The target was the putative ATP-dependent RNA helicase TDRD12 from Bombyx mori, possibly just one domain of it: LSKPKICWSQNKNTVKLKILIAGIEDYKLKIEDRAVAFSANHCDVEYGFKLELYGVVDVNKSRHSNKGQYVLVTMTKLMCRNWLALT

The starting antibody Fv, numbered sequentially along each chain, was: VH: QVQLVQSGAEVKKPGASVKVSCKAFGYTFTGYFMHWVRQAPGQGLEWVGWINPNSGYTKYAQKFQGRVTMTRDTSISTAYMELSRLRSDDTAVYYCARWDEDWDFGAFDIWGQGTMVTVSS VL: DIQMTQSPSSVSASVGDRVTIACRASQDISSYLNWYQQRPGKAPQLLIYAASSLQSGVPSRFSGSGSGTDFTLTINSLQPEDFATYYCQQYDSFPYTFGGGTKLEIK

Folding the sequences together gives this model.
Amino acid sequence: LSKPKICWSQNKNTVKLKILIAGIEDYKLKIEDRAVAFSANHCDVEYGFKLELYGVVDVNKSRHSNKGQYVLVTMTKLMCRNWLALT
Amino acid sequence: QVQLVQSGAEVKKPGASVKVSCKAFGYTFTGYFMHWVRQAPGQGLEWVGWINPNSGYTKYAQKFQGRVTMTRDTSISTAYMELSRLRSDDTAVYYCARWDEDWDFGAFDIWGQGTMVTVSS
Amino acid sequence: DIQMTQSPSSVSASVGDRVTIACRASQDISSYLNWYQQRPGKAPQLLIYAASSLQSGVPSRFSGSGSGTDFTLTINSLQPEDFATYYCQQYDSFPYTFGGGTKLEIK
């Protein structure tokens, strides 16, 4: 199972995660209180990962979308403070 | 100076193919995805597809899948769009446009001048 | 696919007027919306990105606002060179889609 390249950023309210797979057609993404899981089959490669997050997120105020050049995951923090790391 | 210069107007018959070129100046060609957008006379803008000039990877809008091919030649900083089995409703101005993105905010910041493709019997 | 609905489809106004153009997305697109200006016979040009950020070199009489599903382009003190068609474009979700355009005619 291949692990896609990821990068991330934050402000006090949100954490944004880029999953750097361009042109993806289908993927599965699950956001939990303290975890995010990703899987996809793209160009005959199976991708997947699960990250255990540094902090707690509000699942109902979190979203994801295929932005073309990457999948963007936007997670709303439950506590409005900077995380020391993604995980 | 950053610009995109496209090949000249084309007149084609139904069933033919057309290949439009788009030469990039003043920036690192392989650093930005190149998109193609078309505009039928008197109509709005319609996305056709993209190419990553670095890898050659392409993605096309569903309605063009199977009829469009996007390529590039990095040695001359030029992108190409070829559309086959032309129909009269393919008559449009075809634009190349550079997608520039700062982390998660992007836009088509540079457009070619457009190439008119007329398909008539 | 996300549908982008622009209104009005056309508007006539006088030099010096304030004009407002609306763009509505069929689903929440956050602030992932751009505005382009297309003068007759010319390619589109980027005007506003990220819903409200003015592209370099664009006059300050242009402004954008909104987030979620409802967005607005405003032109204060309309000038003769603003005679053009304006398009919104979303890039929250692939494929990228454009609004149908708003043609601004100057009396």

All structures and effects on binding were computed rather than measured.

The first variant put tyrosine in place of heavy-chain Phe33, aspartate in place of heavy-chain Glu101 and asparagine in place of heavy-chain Gly106. Predicted affinity was similar, so the start remained the running best. Asp101 gained a salt bridge to target Lys18, but heavy-chain Lys59 and Trp103 lost hydrogen bonds, perhaps cancelling the benefit.

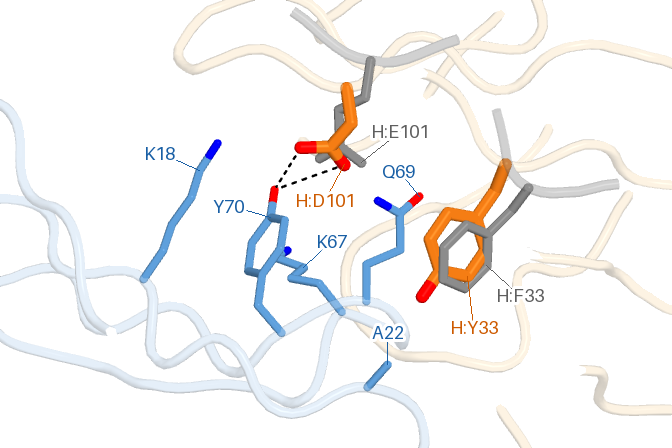
Aspartate in place of heavy-chain Glu101 and tyrosine in place of Phe33 (old gray, new orange), with target Lys18, Gln69 and Tyr70 (blue). Dashes in these pictures mark polar contacts in a single prediction; only those that persist from model to model count as bonds in the text.

Tyrosine in place of heavy-chain Phe33, with threonine in place of heavy-chain Ser55, seemed favorable to predicted binding, and both were kept. Tyr33 still lay against target Gln69 but left Ala22, while position 55 made no lasting contact. These contacts did not explain the gain.

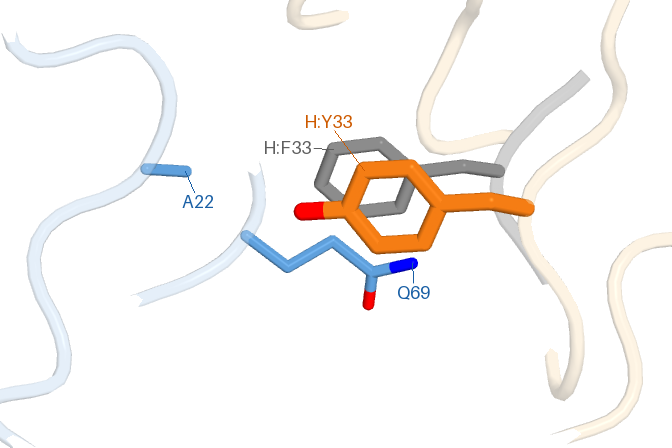
Tyrosine in place of heavy-chain Phe33, with target Ala22 and Gln69.

Three heavy-chain edits, serine in place of Thr55, tryptophan in place of Tyr57 and aspartate in place of Glu101, greatly weakened predicted affinity. Position 57 traded target Ala22 for Cys43, and heavy-chain Lys59 lost its hydrogen bond to target Gly23, while Asp101 held target Tyr70. The larger ring may have disturbed the fit, though it was never tested alone.

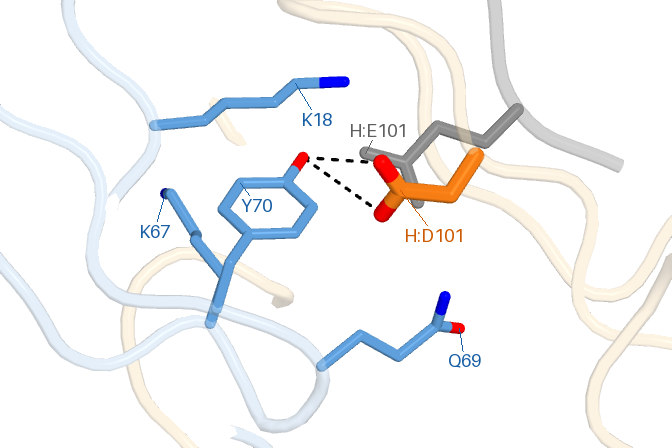
Aspartate in place of heavy-chain Glu101, with target Lys18 and Tyr70.

Serine in place of heavy-chain Thr55 and asparagine in place of light-chain Ser30 left the modelled complex about as stable, and were set aside. Asn30, like the serine before it, only grazed target Arg63.

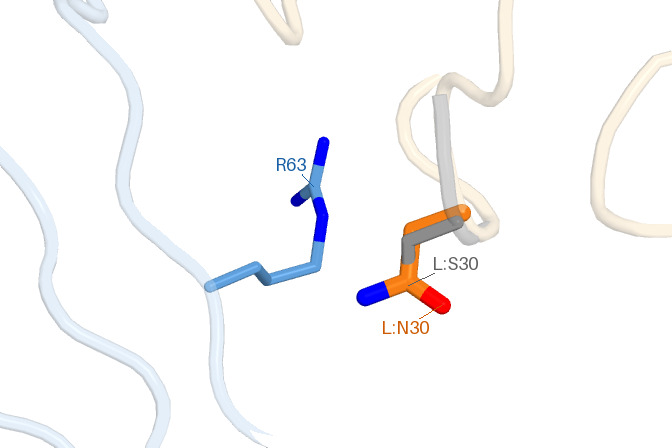
Asparagine in place of light-chain Ser30, with target Arg63.

For tyrosine in place of heavy-chain Thr55, the prediction suggested poorer binding. Neither residue engaged the target, so the contacts offered no reason.

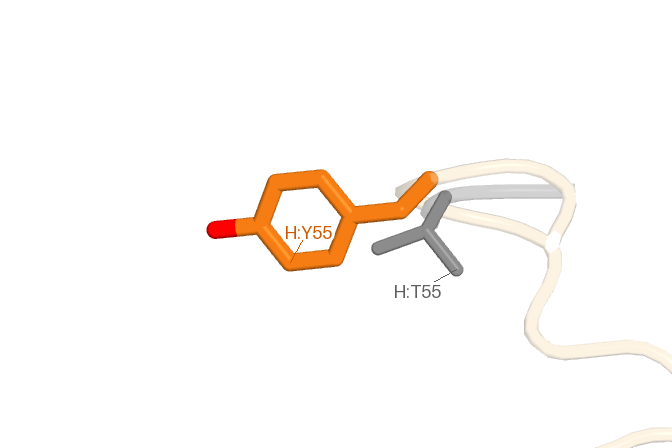
Tyrosine in place of heavy-chain Thr55, with no target residue nearby.

With tyrosine in place of heavy-chain Asn52 and serine in place of heavy-chain Thr55, predicted affinity was lower. Neither position held the target before or after, but light-chain Phe94 stopped resting against target Asn66, hinting at an indirect effect.

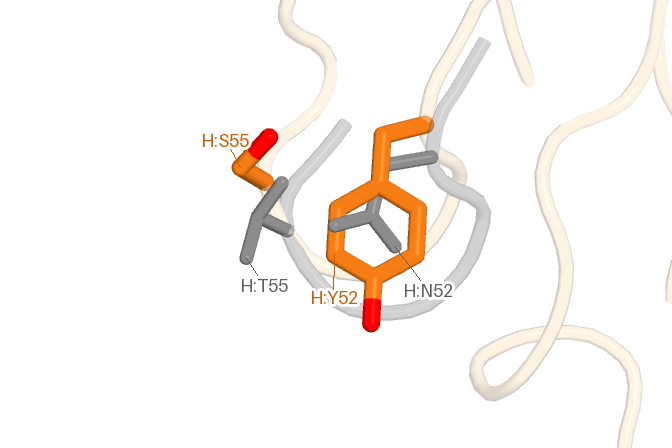
Tyrosine in place of heavy-chain Asn52 and serine in place of Thr55, with no target residue nearby.

Serine in place of heavy-chain Thr55, with aspartate in place of light-chain Ser31, appeared slightly favorable to predicted binding and became the running best. Neither site made a steady contact. Elsewhere, heavy-chain Trp50 settled against target Gln69 and heavy-chain Asp104 gained a backbone hydrogen bond with target Lys67, which may have helped.

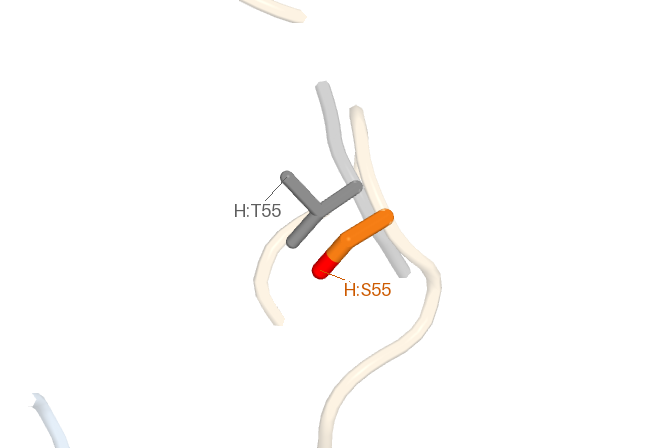
Serine in place of heavy-chain Thr55, with no target residue nearby.

Tyrosine in place of heavy-chain Asn54, aspartate in place of heavy-chain Glu101 and serine in place of light-chain Asp31 weakened computed affinity. Glu101 had hydrogen-bonded to target Gln69 and Tyr70, whereas aspartate, one carbon shorter, scarcely reached them here. Lost reach was a plausible cause, although the other two edits, both out of contact, could have contributed.

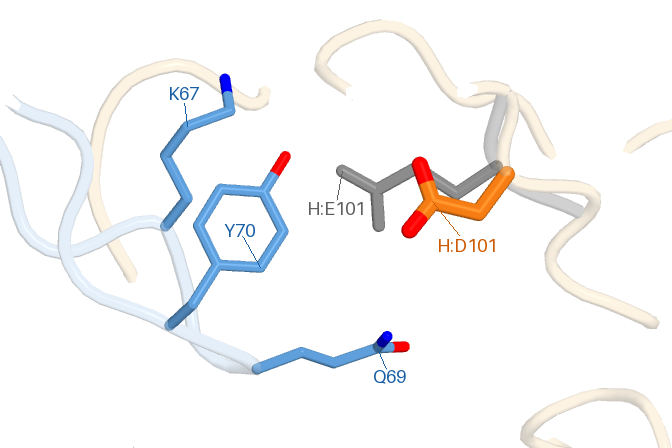
Aspartate in place of heavy-chain Glu101, with target Gln69 and Tyr70.

Next came leucine in place of heavy-chain Met34, valine in place of heavy-chain Ile110 and tryptophan in place of light-chain Ser93. Predicted stability of the complex hardly changed, and none was kept. Where serine had only brushed the target, Trp93 covered its His64, Ser65 and Asn66. The recently gained heavy-chain Trp50 and Asp104 contacts disappeared, possibly offsetting this.

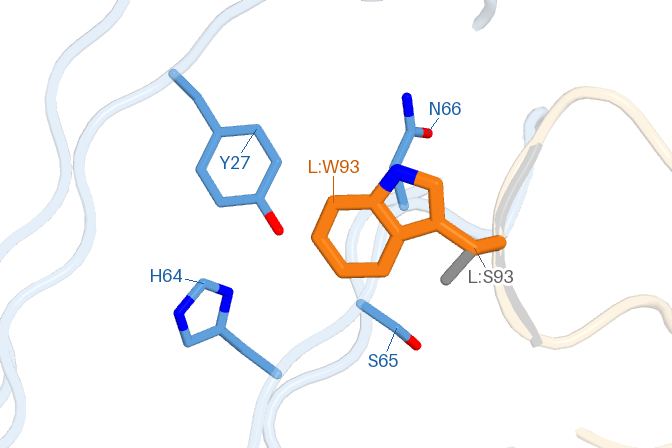
Tryptophan in place of light-chain Ser93, with target His64, Ser65 and Asn66.

For tryptophan in place of each of heavy-chain Tyr33, light-chain Ser93 and light-chain Tyr96, modelling suggested slightly better binding, and all three went forward. Trp33 stayed on target Gln69, Trp93 lay across target Ser65 and Asn66, and position 96 exchanged its hydrogen bond to target Lys67 for packing. Light-chain Asp92 also gained a salt bridge to that lysine. This and the broader rings may have outweighed packing lost at target Gly23 and Glu25.

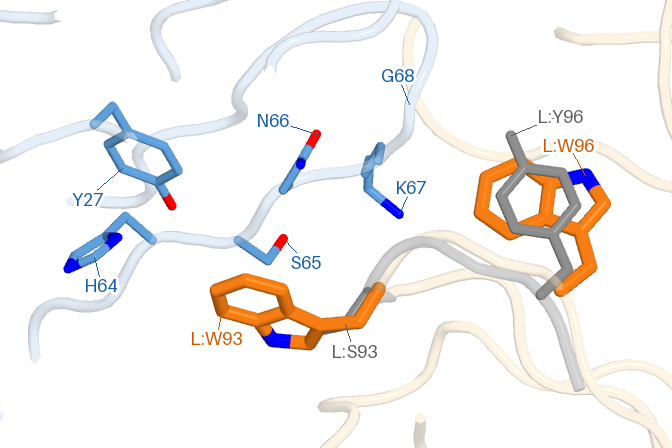
Tryptophan in place of light-chain Ser93 and Tyr96, with target Ser65, Asn66 and Lys67.

A variant with glutamate in place of heavy-chain Ser55 and serine in place of both light-chain Asp31 and Ala51 had similar predicted affinity, so the running best stood. None of these sites engaged the target, and gains and losses elsewhere seemed to balance.

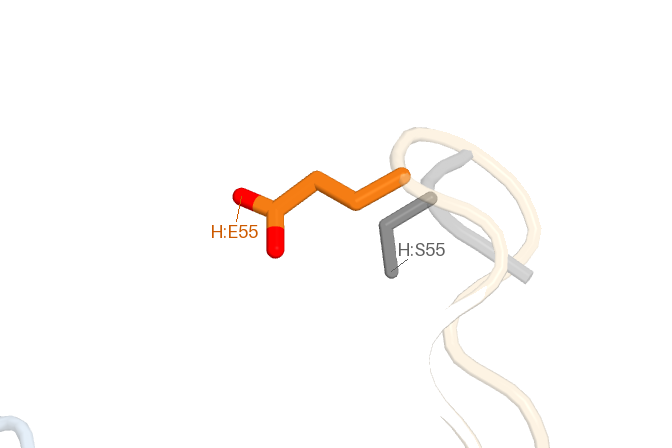
Glutamate in place of heavy-chain Ser55, with no target residue nearby.

Glutamate in place of heavy-chain Ser55, serine in place of light-chain Ala51 and tyrosine in place of light-chain Trp96 seemed inconsequential for predicted binding and were dropped. Tyr96 recovered the hydrogen bond to the backbone of target Lys67, while light-chain Asp92 lost its salt bridge there, perhaps an even trade.

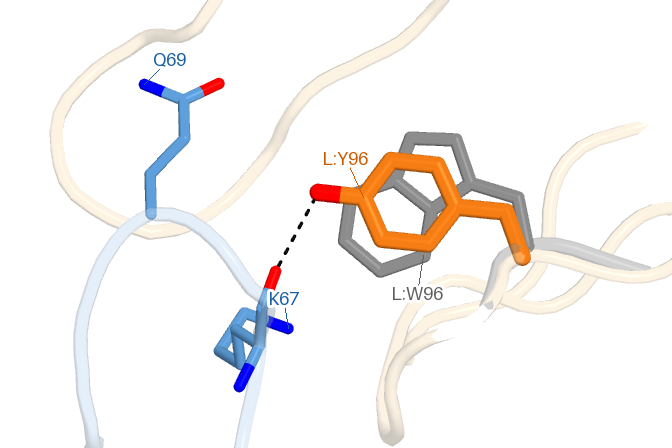
Tyrosine in place of light-chain Trp96, with target Lys67 and Gln69.

Tyrosine in place of heavy-chain His35 and tryptophan in place of light-chain Tyr32 reduced expected affinity. The bigger rings found no new partners: position 35 still skimmed target Gln69, and position 32 still met target Lys67 and Leu72. Among other shifts, heavy-chain Trp103 lost its backbone hydrogen bond with target Lys18, possibly through crowding.

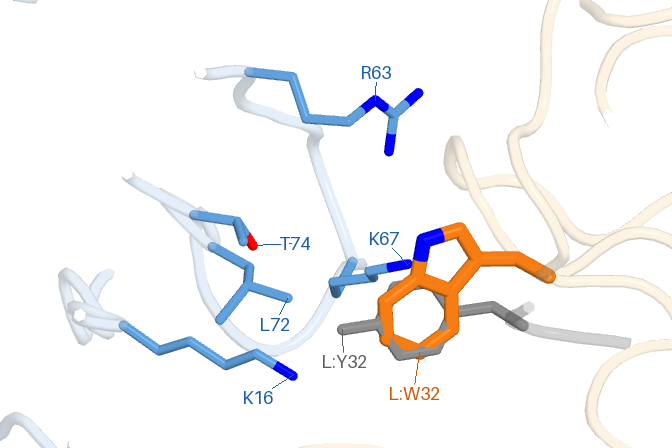
Tryptophan in place of light-chain Tyr32, with target Lys67 and Leu72.

Lysine in place of heavy-chain Asp102 and aspartate in place of light-chain Ala50 destabilized the modelled complex. Neither site contacted the target steadily, but the salt bridge from light-chain Asp92 to target Lys67 vanished. The altered charges may have acted at a distance on this lysine-rich surface.

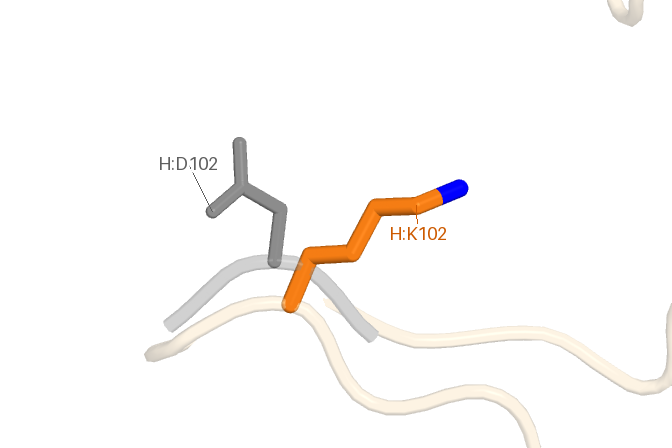
Lysine in place of heavy-chain Asp102, with no target residue nearby.

For serine in place of heavy-chain Asp100, valine in place of heavy-chain Ile110 and tyrosine in place of light-chain Trp96, the computation suggested slightly better binding, giving a new running best. The heavy-chain sites remained out of contact. Tyr96 regained its hydrogen bond to target Lys67, this time with the light-chain Asp92 salt bridge intact, and heavy-chain Asp104 met target Leu72. Holding the lysine both ways may have helped.

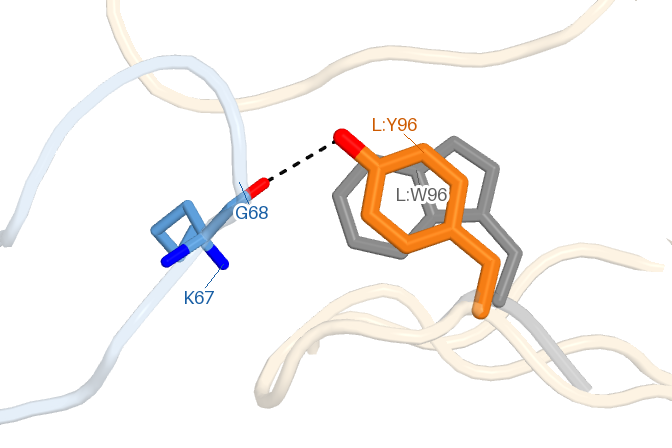
Tyrosine in place of light-chain Trp96, with target Lys67 and Gly68.

With glutamate in place of light-chain Asp92, predicted affinity was lower. Salt bridges to target Arg63 and Lys67 and hydrogen bonds to target Ser65 all survived. However, light-chain Asp28 swapped its backbone hydrogen bond with that arginine for a salt bridge, and heavy-chain Glu101 lost its hydrogen bond to target Tyr70. The extra length may have shifted the fit.

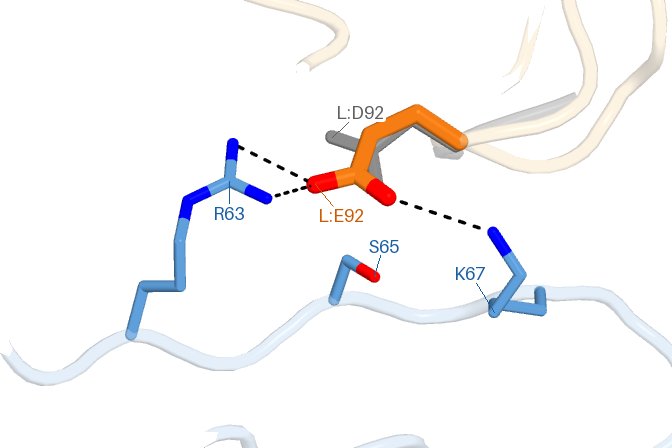
Glutamate in place of light-chain Asp92, with target Arg63, Ser65 and Lys67.

Asparagine in place of light-chain Phe94 appeared to matter little for predicted binding and was not adopted. Both residues lay against target Gly68 and bonded backbone to backbone with target Asn66, suggesting that the ring was dispensable.

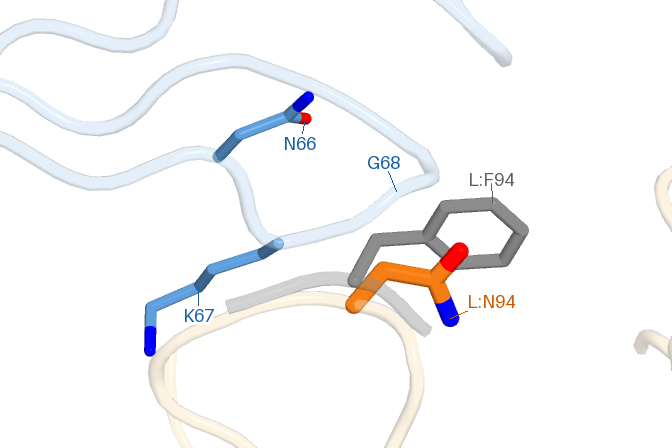
Asparagine in place of light-chain Phe94, with target Asn66 and Gly68.

The best design overall, predicted to bind far better than the start, carried heavy-chain Trp33, Ser100 and Val110 and light-chain Asp31 and Trp93: VH: QVQLVQSGAEVKKPGASVKVSCKAFGYTFTGYWMHWVRQAPGQGLEWVGWINPNSGYTKYAQKFQGRVTMTRDTSISTAYMELSRLRSDDTAVYYCARWSEDWDFGAFDVWGQGTMVTVSS VL: DIQMTQSPSSVSASVGDRVTIACRASQDISDYLNWYQQRPGKAPQLLIYAASSLQSGVPSRFSGSGSGTDFTLTINSLQPEDFATYYCQQYDWFPYTFGGGTKLEIK

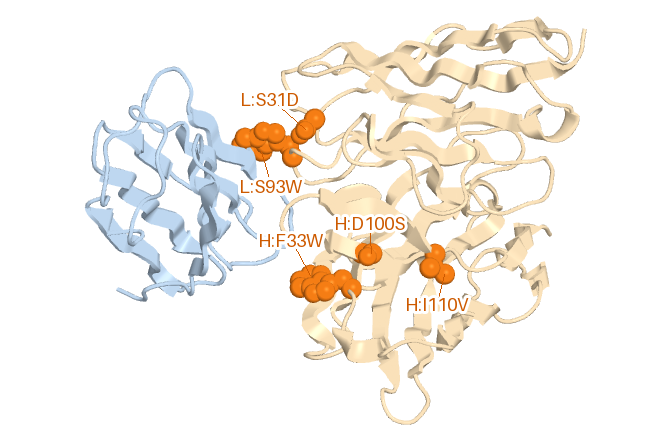
The final complex, with the target pale blue, the binder pale orange and side chains that differ from the start as orange spheres.

The predictions favored a binder that met the target's basic residues with acids and covered its Ser65 to Gln69 stretch with aromatic rings. Light-chain Asp92 bridged target Arg63 and Lys67, light-chain Tyr32 and Trp93 and heavy-chain Trp33 and Trp50 supplied packing, and light-chain positions 91, 94 and 96 made hydrogen bonds involving backbone. Heavy-chain Trp103 lay across the target strands bearing Cys7 and Lys18, supported by heavy-chain Glu101 at target Tyr70 and heavy-chain Asp104 at target Lys16. Heavy-chain Tyr57 and Lys59 held the target loop from Ala22 to Glu25. Several of these positions were never varied, and every gain came from combined edits, so their individual importance remained an inference.

The predictions argued most directly against a longer acid at light-chain 92 and tyrosine at heavy-chain 55. Less certainly, they disfavored larger, aromatic residues at heavy-chain 35, 52, 54 and 57 and light-chain 32, and the paired charge changes at heavy-chain 102 and light-chain 50. No variant that shortened heavy-chain Glu101 was predicted to bind better.